The starting design is a 63-residue helical minibinder that lays its third and fourth helices against a patch of strands and loops on the target, an ATP-dependent DNA helicase PIF1-like protein from Octopus (the sequence may be one domain of it). Every structure and binding effect described here is computed, not measured.

Target: MWKLPLLEQLPGERHIFNSIDTVFNINEAEDYPVEFLNSLTPPGLPPYSFHLKIGAPVMLFGNLDPPKLCNGTQLIIKKMMLTVFETTILTGKPSSEPVYIPRIPLIPSDMPFQYKRLQFPLKQLCNGY

Starting design: PLSRKEISERFKELGLGDYSKKVKKLPEKMSDEEADLFLEIIEYFKDNPEVLKVMVDDILENQ

Here is the predicted structure of the unmutated complex.
Amino acid sequence: MWKLPLLEQLPGERHIFNSIDTVFNINEAEDYPVEFLNSLTPPGLPPYSFHLKIGAPVMLFGNLDPPKLCNGTQLIIKKMMLTVFETTILTGKPSSEPVYIPRIPLIPSDMPFQYKRLQFPLKQLCNGY
Amino acid sequence: PLSRKEISERFKELGLGDYSKKVKKLPEKMSDEEADLFLEIIEYFKDNPEVLKVMVDDILENQ
């Protein structure tokens, strides 16, 4: 079902942003290899892998600090540098002021073990397929 | 250049002296343009220094 433009149809180079996933308990590291952690898709966490381009629309997960940004805020990627995105807001009160989105540590709830995903708190709005 | 030295000074001004030594390593990971941008990012997050700490660690460990 085609609803949004495919990412590959946007101009520019595709960039890939993988999360850094780690277990809290190092004694469990051999039981939970990083490849296994990367495959997990807990609800409410961003994906292991983002494929993005400049100009791509994304949606914010959760409330970021500063708390001007709410869950569901739509943003446009303007720059990608230093593991940070410079964005602009599309929803509610559109603004030309930059909004900087870094990777943040995210811990899923309700898992039989604890791990941390360091990732951008974003959801892609472009369809990959 | 001047942007790289200024980054460490800005961290000290924000009361992040424990991170100011780590921050001195950031210039090795940055272009001049990236250093200028990082000064803007520091000002943007001045009221939430925990985010800046996460960003510094991310850059040093994962760039």
């Amino acid at each position: 079902m085609w609803k949004l433009p495919l990412l590959e149809q946007l101009p520019g180079e595709r960039h890939i942003f993988n999360s850094i996933d780690t277990v809290f308990n190092i004694n469990e590291a051999e039981d939970y290899p990083v490849e296994f952690l990367n495959s997990l898709t807990p609800p409410g966490l961003p994906p292991y892998s983002f494929h993005l381009k400049i100009g791509a629309p994304v949606m914010l997960f959760g409330n970021l600090d500063p708390p001007k940004l709410c869950n569901g805020t739509q943003l446009i990627i303007k720059k990608m540098m230093l593991t940070v995105f410079e964005t602009t807001i599309l929803t509610g009160k559109p603004s030309s002021e930059p909004v900087y989105i870094p990777r943040i540590p995210l811990i899923p709830s309700d898992m039989p073990f604890q791990y941390k995903r360091l990732q951008f708190p974003l959801k892609q709005l472009c369809n990959g397929y | 250049p001047l942007s790289r030295k200024e980054i460490s000074e800005r961290f000290k001004e924000l009361g992040l002296g424990d991170y100011s030594k780590k921050v001195k390593k950031l210039p090795e990971k940055m272009s001049d343009e990236e250093a200028d941008l990082f000064l803007e990012i520091i000002e943007y997050f001045k009221d939430n220094p925990e985010v800046l700490k996460v960003m510094v660690d991310d850059i040093l460990e994962n760039q």

From the third helix, binder L37, I41, Y44 and F45 gather around target Y100. From the fourth, binder M55 covers target V84 and P102, while binder D58 forms a salt bridge with target R103. Each step makes substitutions in the binder and is compared with the working design, the best one so far.

The first step is L37->V + I41->A. Both old side chains touch target Y100, with L37 also reaching target M81 and I41 target V84. The pair is predicted to be neutral and is not kept. V37 now meets target K79 and M81, and A41 retains only target Y100, so this edge seems to tolerate smaller nonpolar groups.

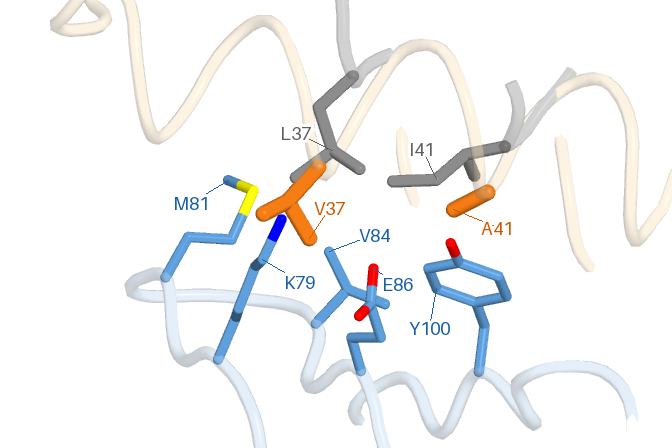
L37->V + I41->A near target M81, V84 and Y100, with old side chains gray, new ones orange and target residues blue. In every panel, a dashed line is a polar contact in that particular model; the text follows the consensus of the predictions, so the two can differ.

Next comes E40->K + Y44->Q. E40 hydrogen-bonds to target Y100 but sits near the like charge of target E86, and Y44 lies against target V99 and Y100. The result is superior by the score and becomes the working design. K40 only grazes target Y100, while Q44 keeps the tyrosine's contacts and adds a hydrogen bond to the backbone of target Y100. Binder F45 and N48 also reach the target loop around L64. Relieved repulsion and the new backbone bond are both plausible causes.

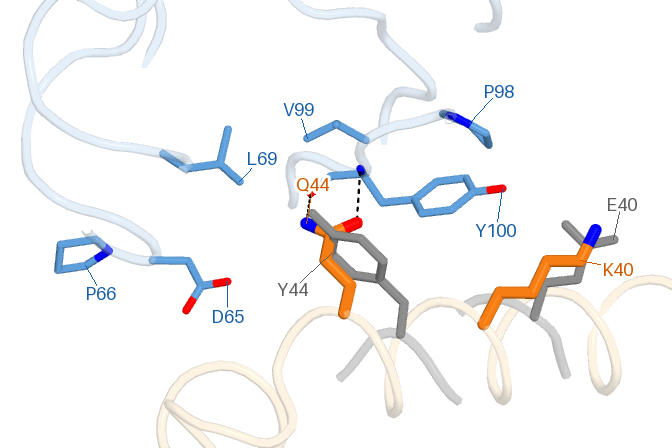
E40->K + Y44->Q beside target V99 and Y100.

M30->F + E34->D alters two residues that have no lasting hold on the target in the working design. It is predicted to be deleterious. Neither new side chain finds a partner, and binder M55 and Q63 lose contacts with target V84 and T83, respectively. The effect may be indirect, since aspartate supports a helix less well than glutamate.

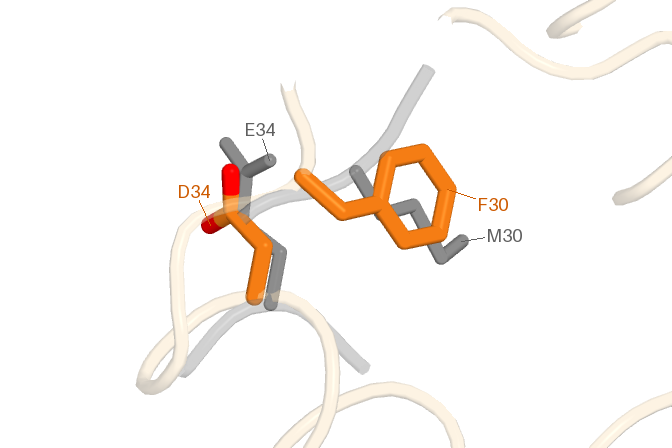
M30->F + E34->D, with no target residue close enough to draw.

Q44->V + D58->Y replaces the glutamine bonded to the backbone of target Y100 and the aspartate paired with target R103. The variant is far inferior by the score, and its position on the target cannot be modelled reliably. Valine cannot make that hydrogen bond, nor tyrosine that salt bridge, so either loss could be responsible.

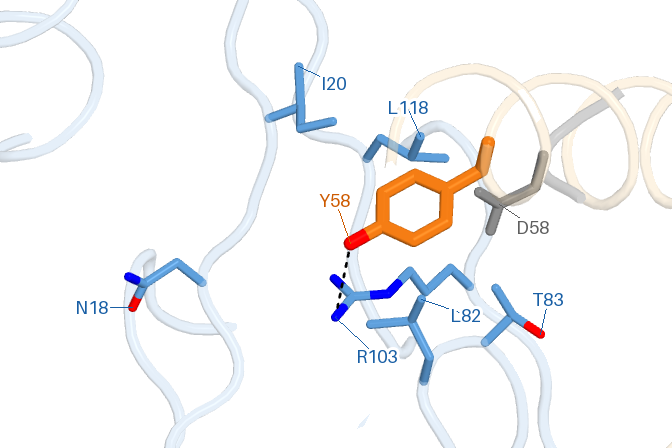
D58->Y among target I20, T83, R103 and L118.

K25->E + P27->V falls in the second helix, where neither residue engages the target. This step is predicted to be beneficial, and both substitutions join the working design. The new residues stay off the target too, and binder Q63 lets go of target T83, so contacts do not explain the gain. Replacing proline may steady the helix, but that is conjecture.

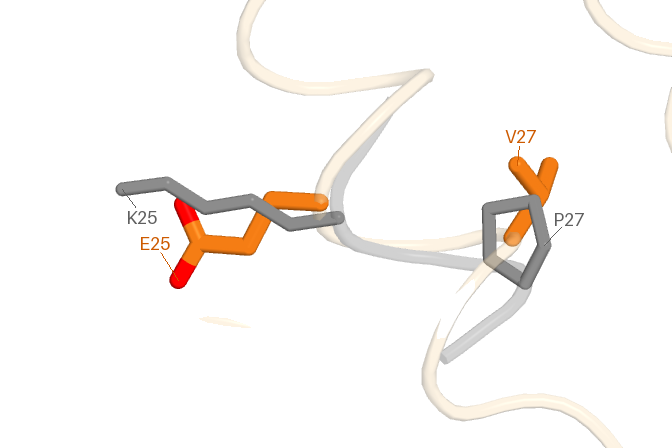
K25->E + P27->V, with no target residue in drawing range.

In F45->Y + E61->A, the phenylalanine rests against target L64, D65 and P102, while the glutamate has no regular partner. By the score, the variant is inferior. Y45 gains target L69 and a hydrogen bond to the backbone of target Y100 but leaves target P102, and binder N62 moves from target I20 to L82. A61 stays clear of the target, though losing the glutamate could matter indirectly.

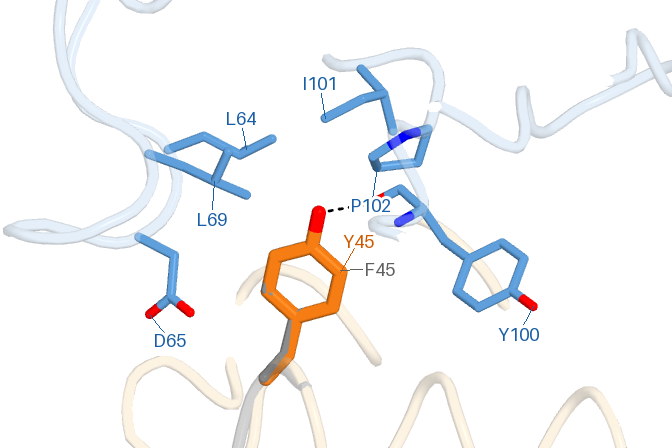
F45->Y near target L64, D65, L69, Y100 and P102.

M30->F + F45->Y combines the same ring substitution with one at a loop methionine that is out of contact. The prediction is neutral, and the working design stays. Y45 makes its backbone bond while keeping target P102, and F30 meets target L6 and L7. These extra contacts bring no net gain, perhaps because burying polar groups costs about what their bonds repay.

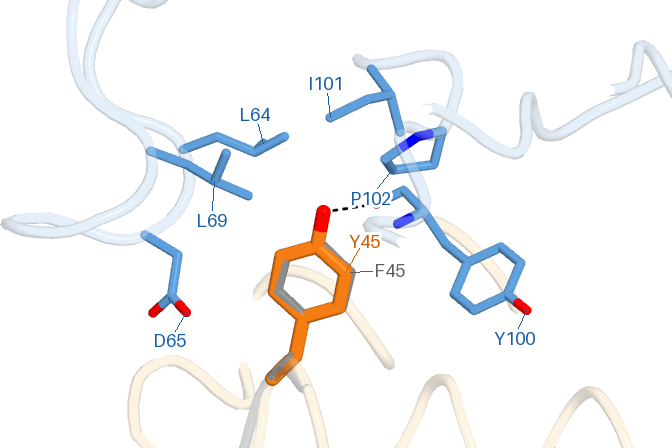
F45->Y by target L64, Y100 and P102, with the old binder overlaid on the new pose.

V54->M + M55->A changes neighbors in the fourth helix, where V54 touches target I104 and P105 and M55 spans target V84 and P102. It is predicted to be deleterious. M54 keeps the valine's partners, but A55 cannot reach target V84, and the binder settles differently, releasing target I20. A gap left by the long methionine is one likely cause.

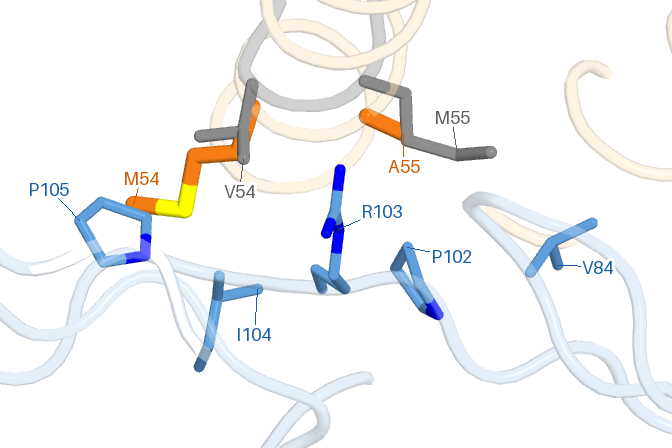
V54->M + M55->A against target V84, P102, I104 and P105.

L37->R + D58->N acts on the leucine beside target M81 and Y100 and on the aspartate that bridges to target R103. This design is inferior by the score. R37 keeps its neighbors but brings positive charge near target K79, while N58 trades the salt bridge for a hydrogen bond to the backbone of target R103. The binder moves, and both electrostatic changes may count against it.

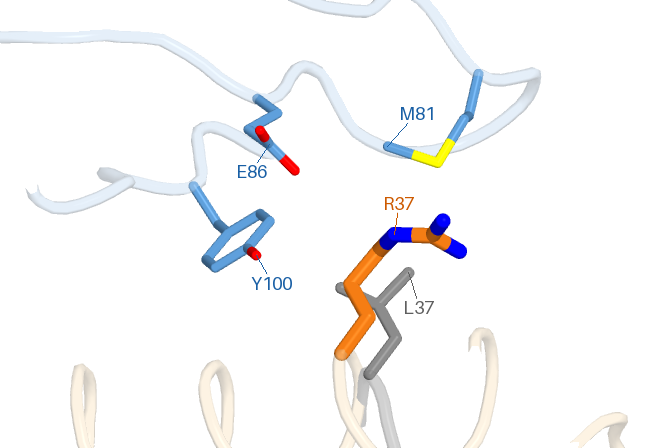
L37->R near target M81, E86 and Y100.

F45->M + I59->F swaps the ring lying on target L64, D65 and P102, along with an isoleucine that just brushes target T83. The predicted effect is strongly deleterious. M45 loses target D65, F59 gains nothing, and the fourth helix gives up contacts with target L64, I104 and I20. A flexible chain may brace this site less well than a ring, although the bulkier F59 could also disturb the helix.

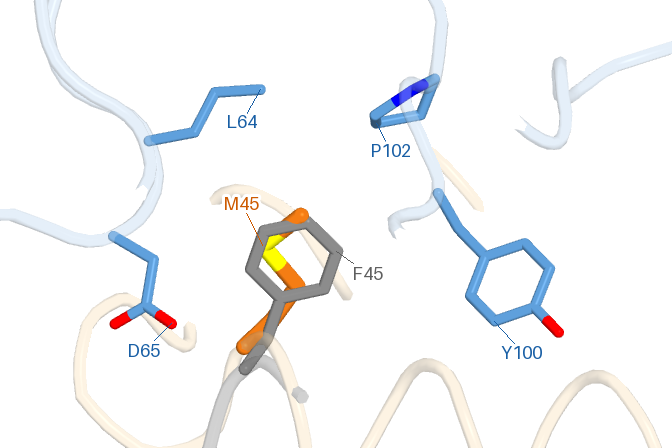
F45->M among target L64, D65, Y100 and P102.

K29->I + F45->Y pairs a lysine that has no target partner with the phenylalanine at target L64, D65 and P102. It is predicted to be neutral and is set aside. I29 finds target L6, and Y45 again adds target L69 and the backbone bond while holding target P102. Tyrosine thus looks acceptable here, with no sign that it is an advance.

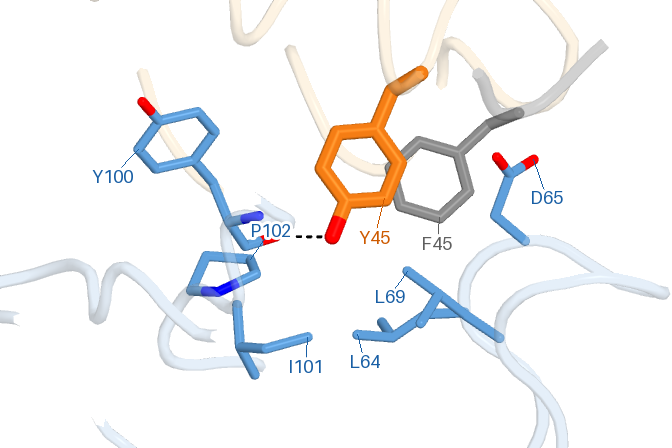
F45->Y beside target L64, L69, Y100 and P102.

F45->I + D58->N removes both that aromatic ring and the charge facing target R103. The score ranks this variant far inferior, and no dependable binding arrangement emerges. N58 still allowed a modelled complex when paired with R37, which suggests that the short, branched isoleucine adds harm of its own.

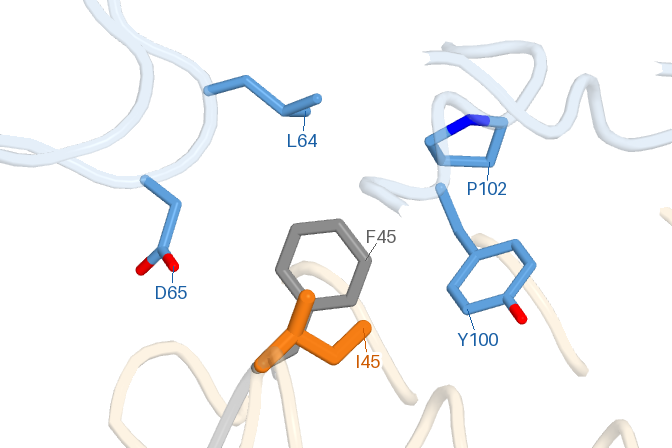
F45->I near target L64, D65 and P102, with the variant overlaid on the earlier design's pose.

I41->V + M55->E changes two residues that share target V84, with I41 also touching target Y100 and M55 target P102. The step is predicted to be deleterious. Both lose target V84, E55 turns to hydrogen-bond with target T83, and the binder is displaced. Since alanine at binder position 41 was tolerated in the starting design, suspicion falls mainly on the charge introduced over a nonpolar patch.

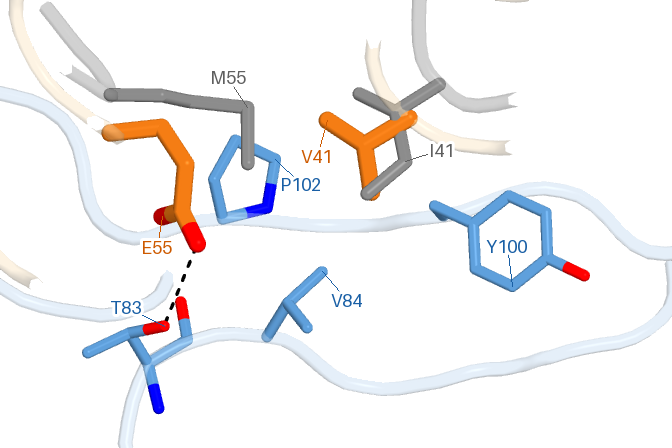
I41->V + M55->E around target T83, V84, Y100 and P102.

I41->W + I59->S replaces one isoleucine lying against target V84 and Y100 and another at the fringe of target T83. The outcome is far inferior by the score, with no trustworthy model of the complex. Tryptophan may be too large for its slot, and serine may weaken the binder's own helix.

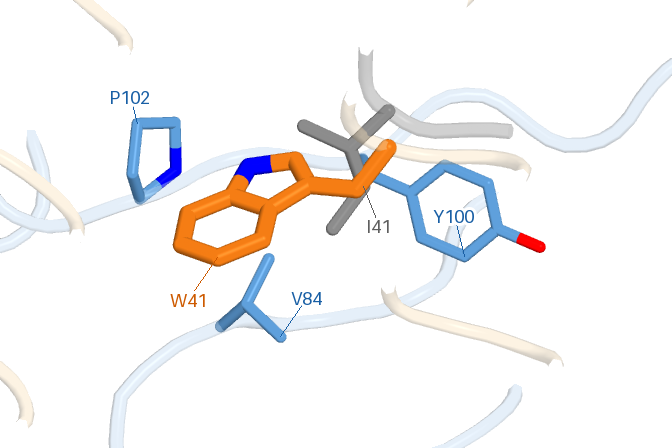
I41->W next to target V84, Y100 and P102.

Q44->L + M55->Q exchanges the glutamine at the backbone of target Y100 and the methionine over target V84 and P102. It is predicted to be strongly deleterious, and the binder finds no well-defined placement. The chemistry is probably mismatched twice, with a nonpolar group at a hydrogen-bonding site and a polar group on a greasy surface.

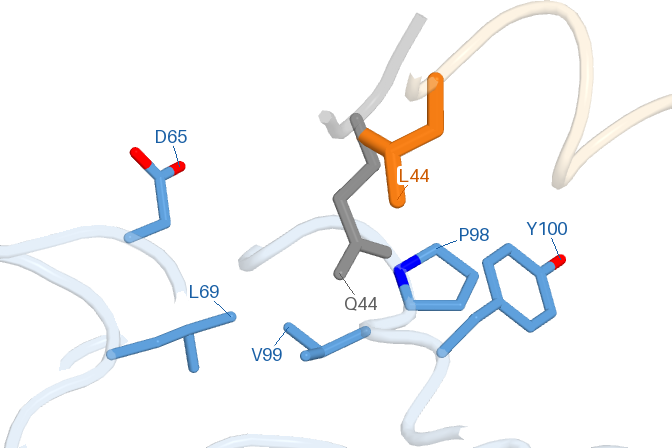
Q44->L beside target L69, V99 and Y100.

V54->K + D58->E involves the valine on target I104 and P105 and the aspartate at target T83 and R103. By the score it is far inferior. K54 retains only target P105, and E58 pairs with target K116 instead of R103 as the binder slides, losing target I20 and the M55 contact with target V84. Keeping the negative charge is not enough in this pair, possibly because side-chain length helps set the helix's position.

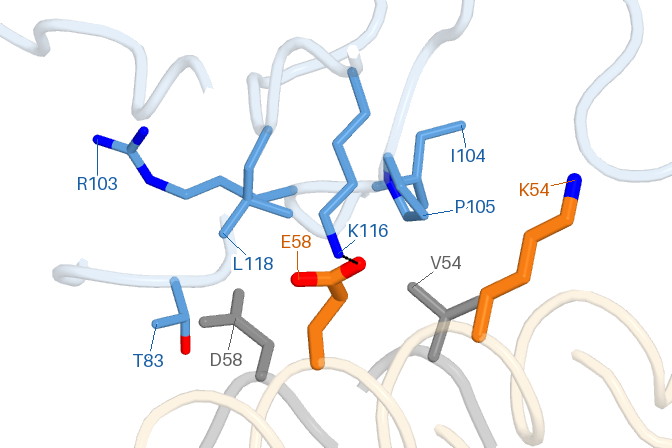
V54->K + D58->E near target R103, I104, P105 and K116.

V51->D + M55->A takes away nonpolar contacts with target L64 (from V51) and target V84 and P102 (from M55). The prediction is strongly deleterious, and the docking becomes uncertain. A55 did less harm alongside M54, so placing an aspartate against a leucine probably adds a penalty.

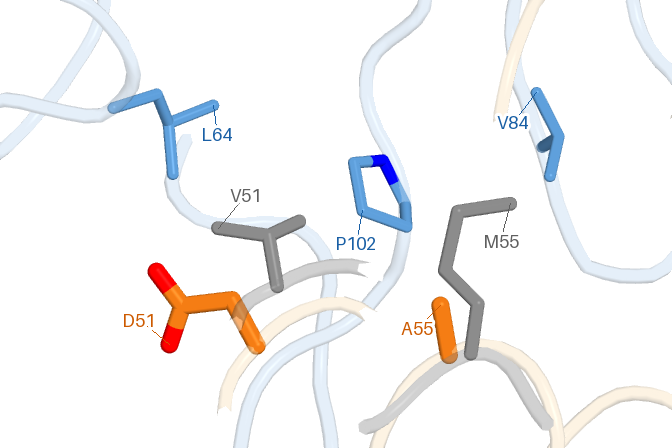
V51->D + M55->A facing target L64, V84 and P102.

Q44->D + V51->T changes the glutamine bonded to target Y100 and the valine touching target L64. This variant is far inferior by the score and cannot be placed with confidence. Aspartate is shorter than glutamine and lacks its hydrogen-bond donor, while threonine brings a hydroxyl to a nonpolar contact. Either could matter.

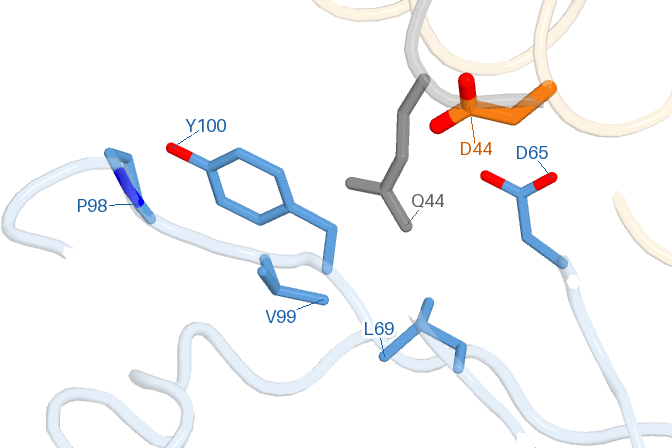
Q44->D near target D65, V99 and Y100.

Q44->M + D47->N alters the same glutamine and a loop aspartate that does not hold the target. It is predicted to be strongly deleterious. M44 touches target L69, V99 and Y100 but makes no backbone bond, N47 only skims target D65, and other binder contacts with target D65, L64 and I104 disappear. Added nonpolar contact apparently fails to replace the amide, though N47 may share the blame.

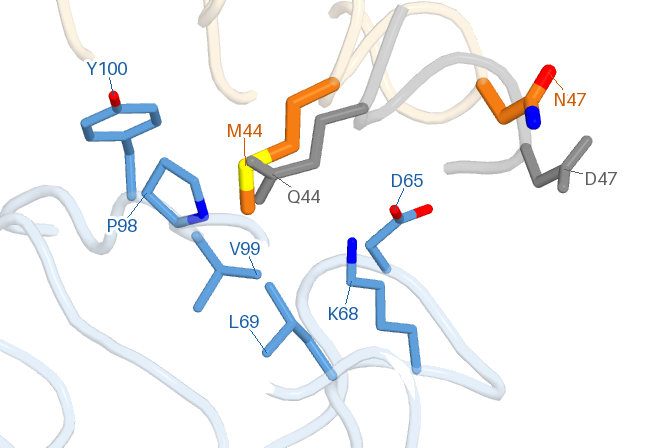
Q44->M + D47->N around target D65, L69, V99 and Y100.

The best design overall carries E40->K + Y44->Q and K25->E + P27->V. It is far superior to the start by the score, and its interface is predicted with confidence.

Final design: PLSRKEISERFKELGLGDYSKKVKELVEKMSDEEADLFLKIIEQFKDNPEVLKVMVDDILENQ

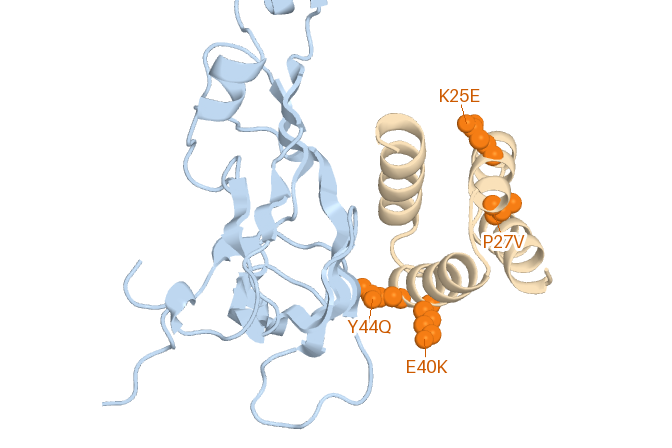
The whole final complex, with the target pale blue, the binder pale orange and side chains that differ from the start as orange spheres.

Because substitutions come in pairs, the preferences at single positions are inferences. The predictions favor a nonpolar face held by well-placed polar contacts. On the polar side, they favor glutamine at binder position 44 for the backbone of target Y100, a short aspartate at 58 for target R103, and asparagine at 48 for target D65. On the nonpolar side, they favor an aromatic ring at binder position 45 against target L64 and P102, methionine at 55 over target V84 and P102, and valines at 51 and 54 for target L64, I104 and P105. Binder positions 37 and 41 suit small or medium aliphatic groups near target M81 and Y100, and binder N62 marks the far edge at target I20.

The predictions disfavor charged or polar groups at binder positions 51, 54 and 55, great bulk at 41, loss of the ring at 45, and like charges near target K79 or E86. Extra contacts with target L6 and L7 bring no evident predicted benefit.